The starting design is an antibody Fv set against a bacterial DUF1737 domain-containing protein. Its VL loops rest on a helical face of the target, CDR-H2 meets that face further along, and CDR-H3 reaches toward the neighbouring strands.

Target sequence: MSTRVSFATIQTTLPGGDEDHYRLSQKVAERDQQLHDYGRHGYRLANTVTVAGTEFVTVIDTLTKEDD

Starting design: VH: EVQLLESGGGLVQPGGSLRLTCATSGFISSTDVLSWVRQAPGKGLEWVSSYDGNGGFTYYADSVKGRFTISRDNSKSTLSLHMNSLRAEDSALYFCAKSEQDPGNDLKTGSWGQGTLVTVSS VL: DIQMTQSPSTLSASVGDRVTITCRASQSKYTTVAWYQQKPGKAPKLLIYTVNKLYSGVPSRFSGSGSGTEFTLTISSLQPDDFATYYCQHRFFAIFTFGQGTKVEIK

Modelled complex:
Amino acid sequence: MSTRVSFATIQTTLPGGDEDHYRLSQKVAERDQQLHDYGRHGYRLANTVTVAGTEFVTVIDTLTKEDD
Amino acid sequence: EVQLLESGGGLVQPGGSLRLTCATSGFISSTDVLSWVRQAPGKGLEWVSSYDGNGGFTYYADSVKGRFTISRDNSKSTLSLHMNSLRAEDSALYFCAKSEQDPGNDLKTGSWGQGTLVTVSS
Amino acid sequence: DIQMTQSPSTLSASVGDRVTITCRASQSKYTTVAWYQQKPGKAPKLLIYTVNKLYSGVPSRFSGSGSGTEFTLTISSLQPDDFATYYCQHRFFAIFTFGQGTKVEIK
């Protein structure tokens, strides 16, 4: 009696430098827009992991939707 | 190498409908953004609509919302723009364009078709 | 909606001149700018994206700069191939807005 579940991924690359405040704010706003679009289609954020690199931080969001 | 070829332009009466098609060849990533951009004779560029391959979400300029519908058929490698309730101000050369991400997730719109002409006239 | 205003609308210049085109955004937040070149009867060509990143194959005499609400395209030494119309473009995600264009013509 299990519900079918769909998965989606959002990958966001954030700049690591302090002088990139406008770029950081833009990347966050774009991620917010993607989350909003998926949310309107029934997805929920299930988990977020970050991967620190030398020049970037990569944010990986996993989203789920219960399909009825 | 990606190539984009628009078709479906022509002469149509005000209030009419038209379907533009962009044939895409070469590799298209699921994270690419596909767009329609138009240019009226002697005028500047105007973005019309975008299709985001990630999630299949669509976006429209305010001037075309409710009248135009963008869609993609991945099995036929085509992007379409269904245009309804056409008006004289929709007359333009319509370009298909592709935006791809660089390693920092910054989009670059490097691929363009040559355009298909739409004329809305009585 | 963000608006992009280019200046000047038309610019007369000679080969070898340093040319600067300015684009101003109506808002300072979330502004990422690209620059395009277009010749009559042709599709636009990308020059610069993300304010200052040179697109592959574009000559290094083209450069972009700016922050906040003001962005510039600079051609360090104008060549005959550079007489064209130039557009700035704001991008937020998959939503785009073009400036009205700047025609660079021979003096």

Every structure and every effect on binding here is computed, not measured. Numbering is sequential along each chain rather than by an antibody scheme. Binder residues carry VH or VL, and unmarked residues belong to the target.

## Design 1: CDR-H2 and CDR-L1

Q: Are VH F57L and VL Y30K likely to strengthen binding?

A: No, they probably weaken it. VH Phe57 lies against Asp37, Tyr38 and His41, and VL Tyr30 against Ser25 and Ala29. The variant cannot be placed reliably, and the loss of either ring could be responsible.

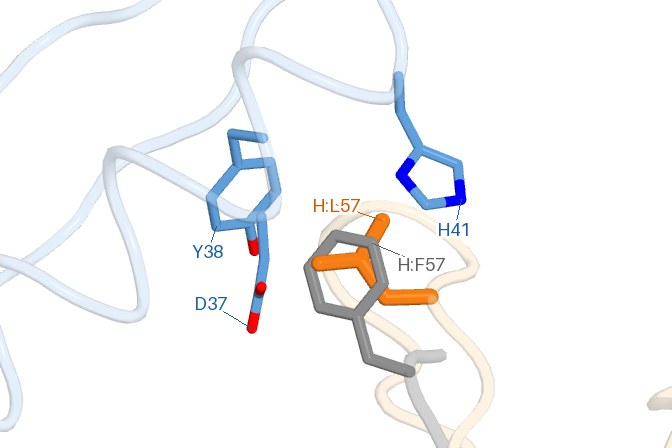
VH F57L beside Asp37, Tyr38 and His41, with the old side chain gray, the new one orange and target residues blue. The close-ups each come from a single predicted structure, whose polar contacts are dashed; the text follows the consensus of the predictions, so the two can differ.

## Design 2: CDR-H3

Q: Does VH P103Y leave affinity intact?

A: Yes, predicted affinity is intact. Proline and tyrosine both only graze Thr13, so the larger ring apparently finds little to grip.

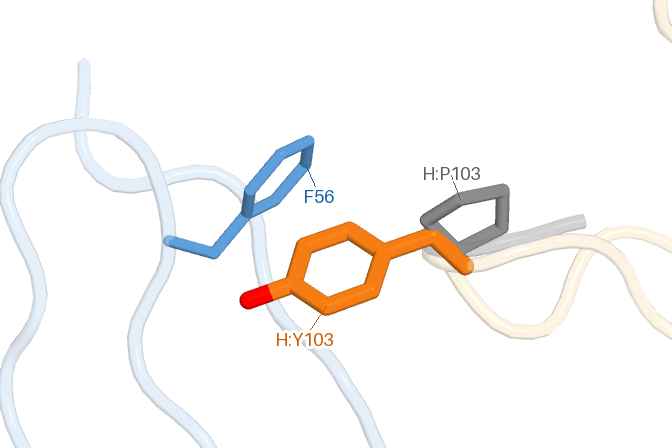
VH P103Y near Phe56.

## Design 3: CDR-H2

Q: Does VH Y59N make the association less stable?

A: Yes, it is predicted to become less stable. VH Tyr59 hydrogen-bonds to Asp37. Asparagine can also donate such a bond but may be too short here, though the variant's position is too uncertain to check.

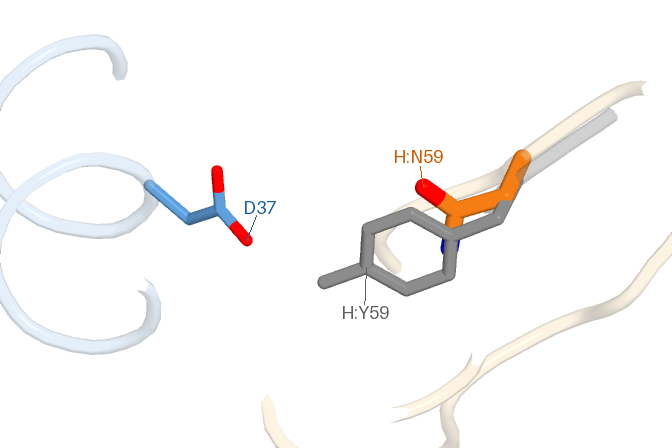
VH Y59N beside Asp37.

## Design 4: CDR-H2 and CDR-L3

Q: Weaker or stronger: the binder with VH F57N and VL F92Q?

A: Weaker, by prediction. Polar amides replace the ring beside Tyr38 and the ring covering Ala29, Glu30 and Gln33. Lost nonpolar packing is a plausible cause, but no dependable binding geometry emerges.

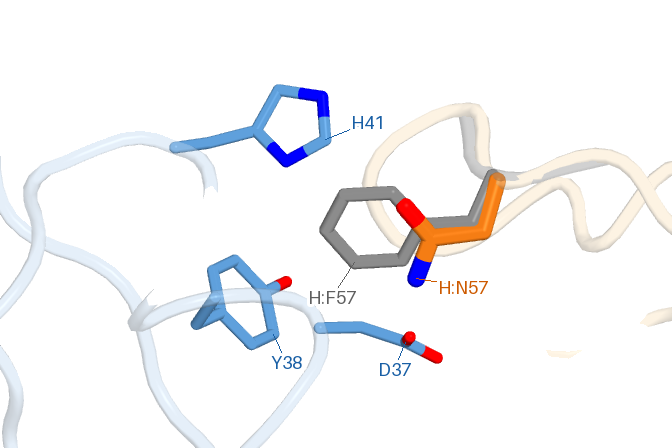
VH F57N, laid onto the earlier pose, beside Asp37, Tyr38 and His41.

## Design 5: CDR-H2 and CDR-H3

Q: How does VH F57M with VH G104M compare with the running best?

A: It matches it closely in predicted affinity. VH Met57 keeps the ring's partners and adds Tyr43, while VH Met104 packs against Thr13 and Phe56. However, VH Asn105 loses its Thr13 packing and its backbone bond to Lys27, so gains and losses may cancel.

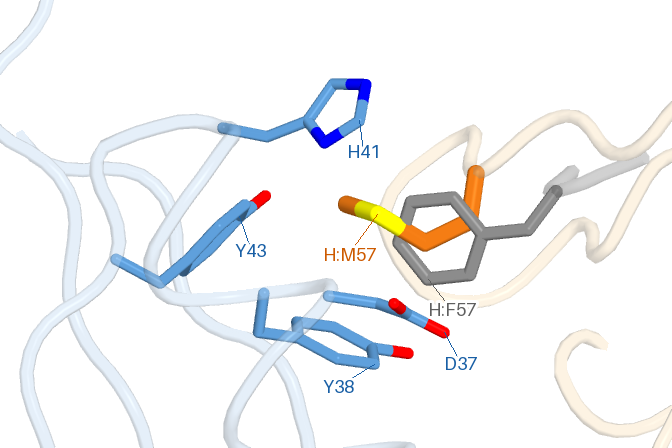
VH F57M among Asp37, Tyr38, His41 and Tyr43.

## Design 6: CDR-L3

Q: If we introduce VL I95Y, should we expect improvement?

A: Yes, improvement is expected, and this becomes the running best. Neither side chain steadily touches the target, but nearby VL Phe93 gains packing against Gln33. The tyrosine may help indirectly by supporting the loop.

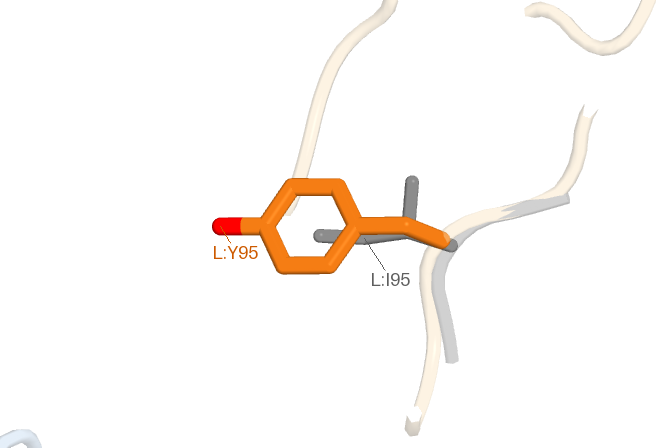
VL I95Y, with no target residue close enough to draw.

## Design 7: CDR-H3 and CDR-L3

Q: Are VH N105L and VL R91Y likely to strengthen binding?

A: No, they probably weaken it. VH Leu105 still packs against Thr13 but lacks asparagine's hydrogen bonds to Thr13 and Lys27. VL Tyr91 merely brushes Gln26, giving up arginine's backbone bond there and its salt bridge to Glu30. The VH Asp106 bridge to Lys27 also goes, so no single loss can be blamed.

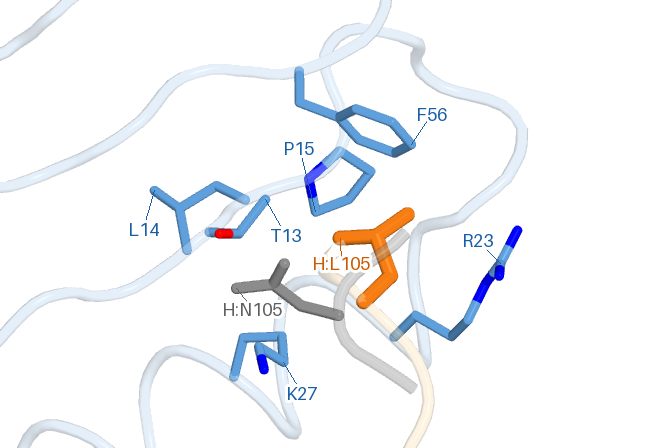
VH N105L near Thr13, Lys27 and Phe56, with the old binder laid onto the new pose.

## Design 8: CDR-L3

Q: Does VL F92V leave affinity intact?

A: No, predicted affinity drops sharply. Phenylalanine spans Ala29, Glu30 and Gln33, whereas valine reaches only Gln33, and VL Phe93 loses its own contact with Gln33. A small nonpolar group seems unable to cover this stretch of helix.

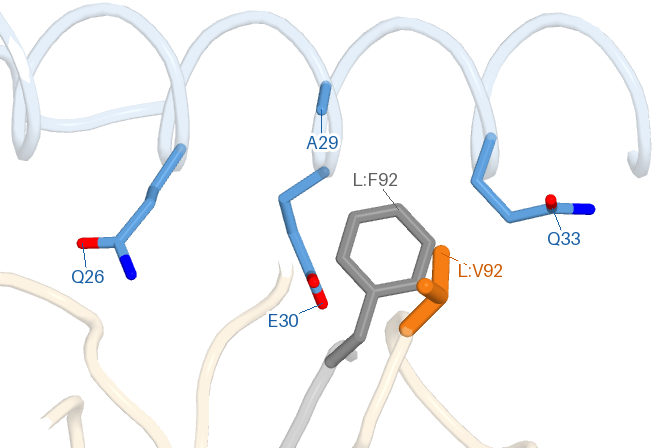
VL F92V beside Gln26, Ala29, Glu30 and Gln33.

## Design 9: CDR-H2 and CDR-H3

Q: Do VH N54K and VH N105G make the association less stable?

A: No, predicted stability is about the same. VH Lys54 trades a hydrogen bond to Tyr38 for one to the Thr9 backbone. VH Gly105 loses the Thr13 contacts but keeps the backbone bond to Lys27, which may matter more than the side chain.

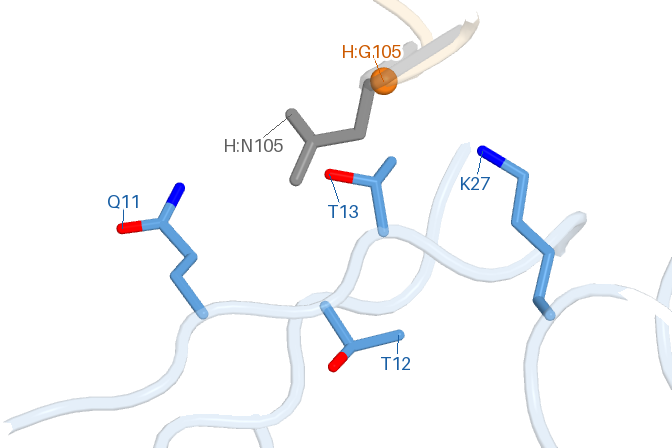
VH N105G near Gln11, Thr12, Thr13 and Lys27.

## Design 10: CDR-H2 and CDR-H3

Q: Weaker or stronger: the binder with VH G53L and VH G104L?

A: Stronger, by prediction, and both changes enter the running best. VH Leu104 keeps glycine's backbone bond to Lys27 and adds packing against Thr13 and Phe56, as methionine does, but without costing VH Asn105 its contacts. VH Leu53 makes no lasting target contact, although its contribution cannot be ruled out.

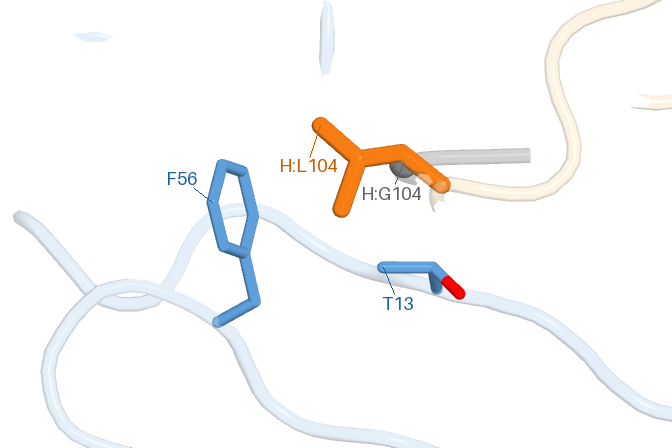
VH G104L beside Thr13 and Phe56.

## Design 11: CDR-L3

Q: How does VL F92V compare with the updated running best?

A: It falls short in predicted affinity. Valine again keeps only Gln33, and the VL Thr32 hydrogen bond to Gln26 disappears. New VL packing against Tyr22 apparently does not make up the loss.

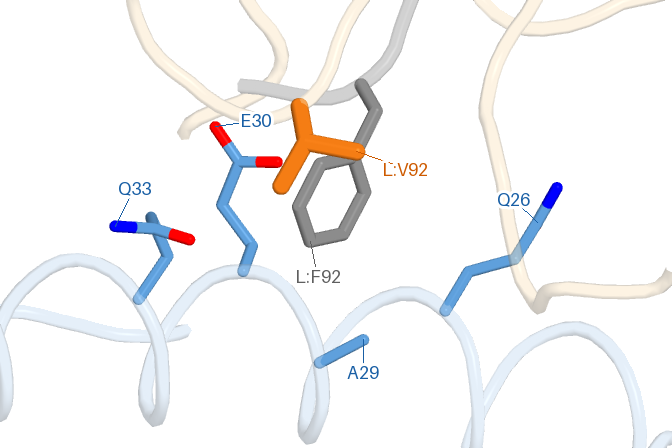
VL F92V near Gln26, Ala29, Glu30 and Gln33.

## Design 12: CDR-H2 and CDR-L3

Q: If we introduce VH G55D and VL F92S, should we expect improvement?

A: No, expect a steep decline. VH Asp55 replaces glycine's backbone bond to Tyr38 with a hydrogen bond and packing of its own. VL Ser92 bonds to Gln33 but gives up the ring's packing, and VL Phe93 loses its backbone bond to Glu30. This fits the valine results, though the aspartate may also hurt.

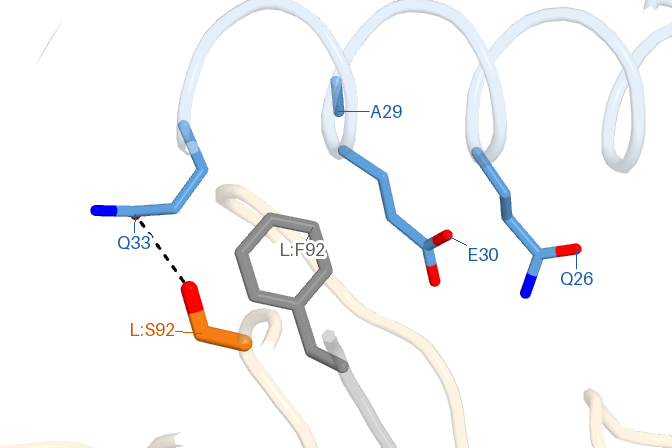
VL F92S beside Gln26, Ala29, Glu30 and Gln33.

## Design 13: CDR-H3

Q: Is VH D106W likely to strengthen binding?

A: No, it is probably neutral. Aspartate's salt bridges to Arg23 and Lys27 give way to tryptophan packing against both residues and Gln26. VL gains hydrogen bonds to Arg23 but loses its Glu30 salt bridge. Packing along these long side chains seems a fair exchange for charge pairing.

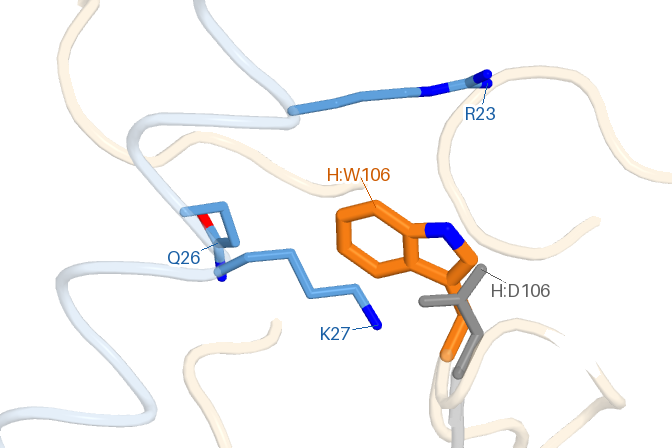
VH D106W among Arg23, Gln26 and Lys27.

## Design 14: CDR-H3 and CDR-L3

Q: Do VH N105W and VL F93A leave affinity intact?

A: No, predicted affinity drops. VH Trp105 loses asparagine's hold on Thr13 and only skims Arg23 and Lys27, perhaps because it is too bulky. VL Ala93 keeps the backbone bond to Glu30 but sheds the packing against Glu30, Gln33 and Gln34. Either change could explain the decline.

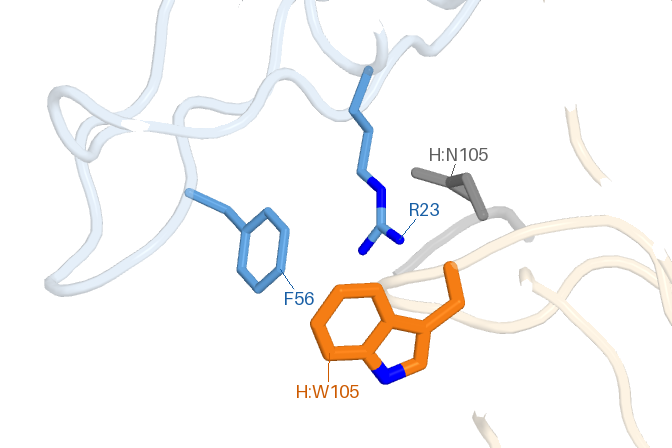
VH N105W near Arg23 and Phe56, with the old binder laid onto the new pose.

## Design 15: CDR-H2 and CDR-L3

Q: Do VH D52H and VL R91V make the association less stable?

A: No, it is predicted to become more stable, and both changes are carried forward. VH His52 just reaches Gln34, where aspartate has no steady contact, and VH Asn54 gains packing against Tyr38. VL Val91 gives up the Glu30 salt bridge, but its backbone and that of VL Thr32 now bond to Gln26. The bridge appears dispensable, though neither change can be credited alone.

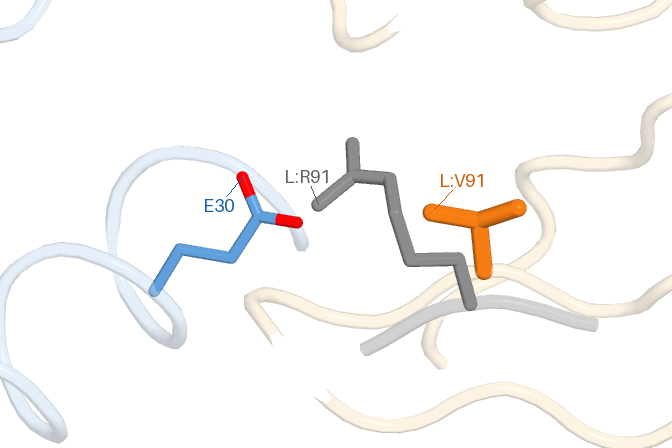
VL R91V beside Glu30.

## Design 16: CDR-H2 and CDR-L1

Q: Weaker or stronger: the binder with VH G55M and VL S28D?

A: Much weaker, by prediction. VL Asp28 bonds to Tyr22, which serine hardly reaches, and VH Met55 packs against Tyr38 and Tyr43. However, glycine's backbone bond to Tyr38 disappears, and VH Asn54 loses its Thr9 bond and Tyr38 packing. The loop may need glycine's flexibility, but neither replacement of VH Gly55 is tested alone.

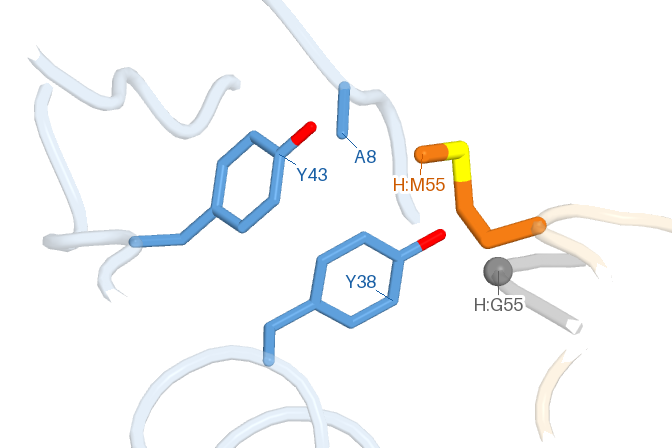
VH G55M near Ala8, Tyr38 and Tyr43.

## What this target wants

The best design overall is Design 15, which carries VH D52H, G53L and G104L with VL R91V and I95Y. It is predicted to bind far better than the start, and its interface is modelled with moderate confidence.

Final design: VH: EVQLLESGGGLVQPGGSLRLTCATSGFISSTDVLSWVRQAPGKGLEWVSSYHLNGGFTYYADSVKGRFTISRDNSKSTLSLHMNSLRAEDSALYFCAKSEQDPLNDLKTGSWGQGTLVTVSS VL: DIQMTQSPSTLSASVGDRVTITCRASQSKYTTVAWYQQKPGKAPKLLIYTVNKLYSGVPSRFSGSGSGTEFTLTISSLQPDDFATYYCQHVFFAYFTFGQGTKVEIK

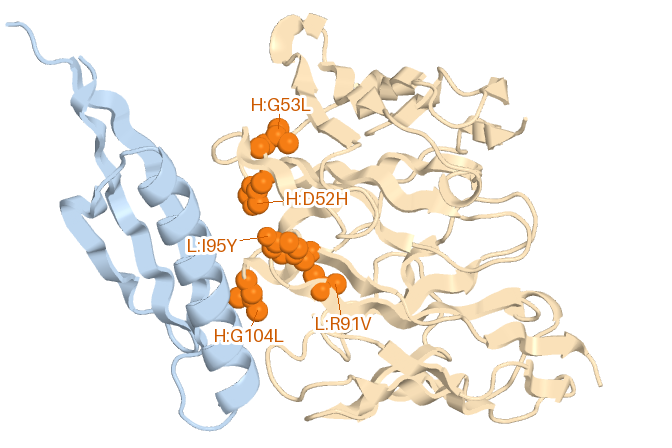
The final complex, with the target pale blue, the binder pale orange and side chains that differ from the start as orange spheres.

The predictions favor aromatic cover along the helix. The clearest cases are VL Phe92 over Ala29 and Glu30, and VH Tyr59 bonding to Asp37. VL Phe93, VL Tyr30 and VH Phe57 are supported only by paired changes, and methionine may serve at VH 57. VL Tyr95 helps without steadily touching the target.

They also favor backbone hydrogen bonds: VL 31, 32 and 91 to Gln26, VH 104 and 105 to Lys27, and VH Gly55 to Tyr38. Leucine at VH 104 appears to suit Phe56, while salt bridges look replaceable.

Avoid small or polar residues at VL 92 and asparagine at VH 59. Be wary of replacing VH Gly55 or putting large nonpolar groups at VH 105, since every design that does so is predicted to bind less well, even when it gains new contacts.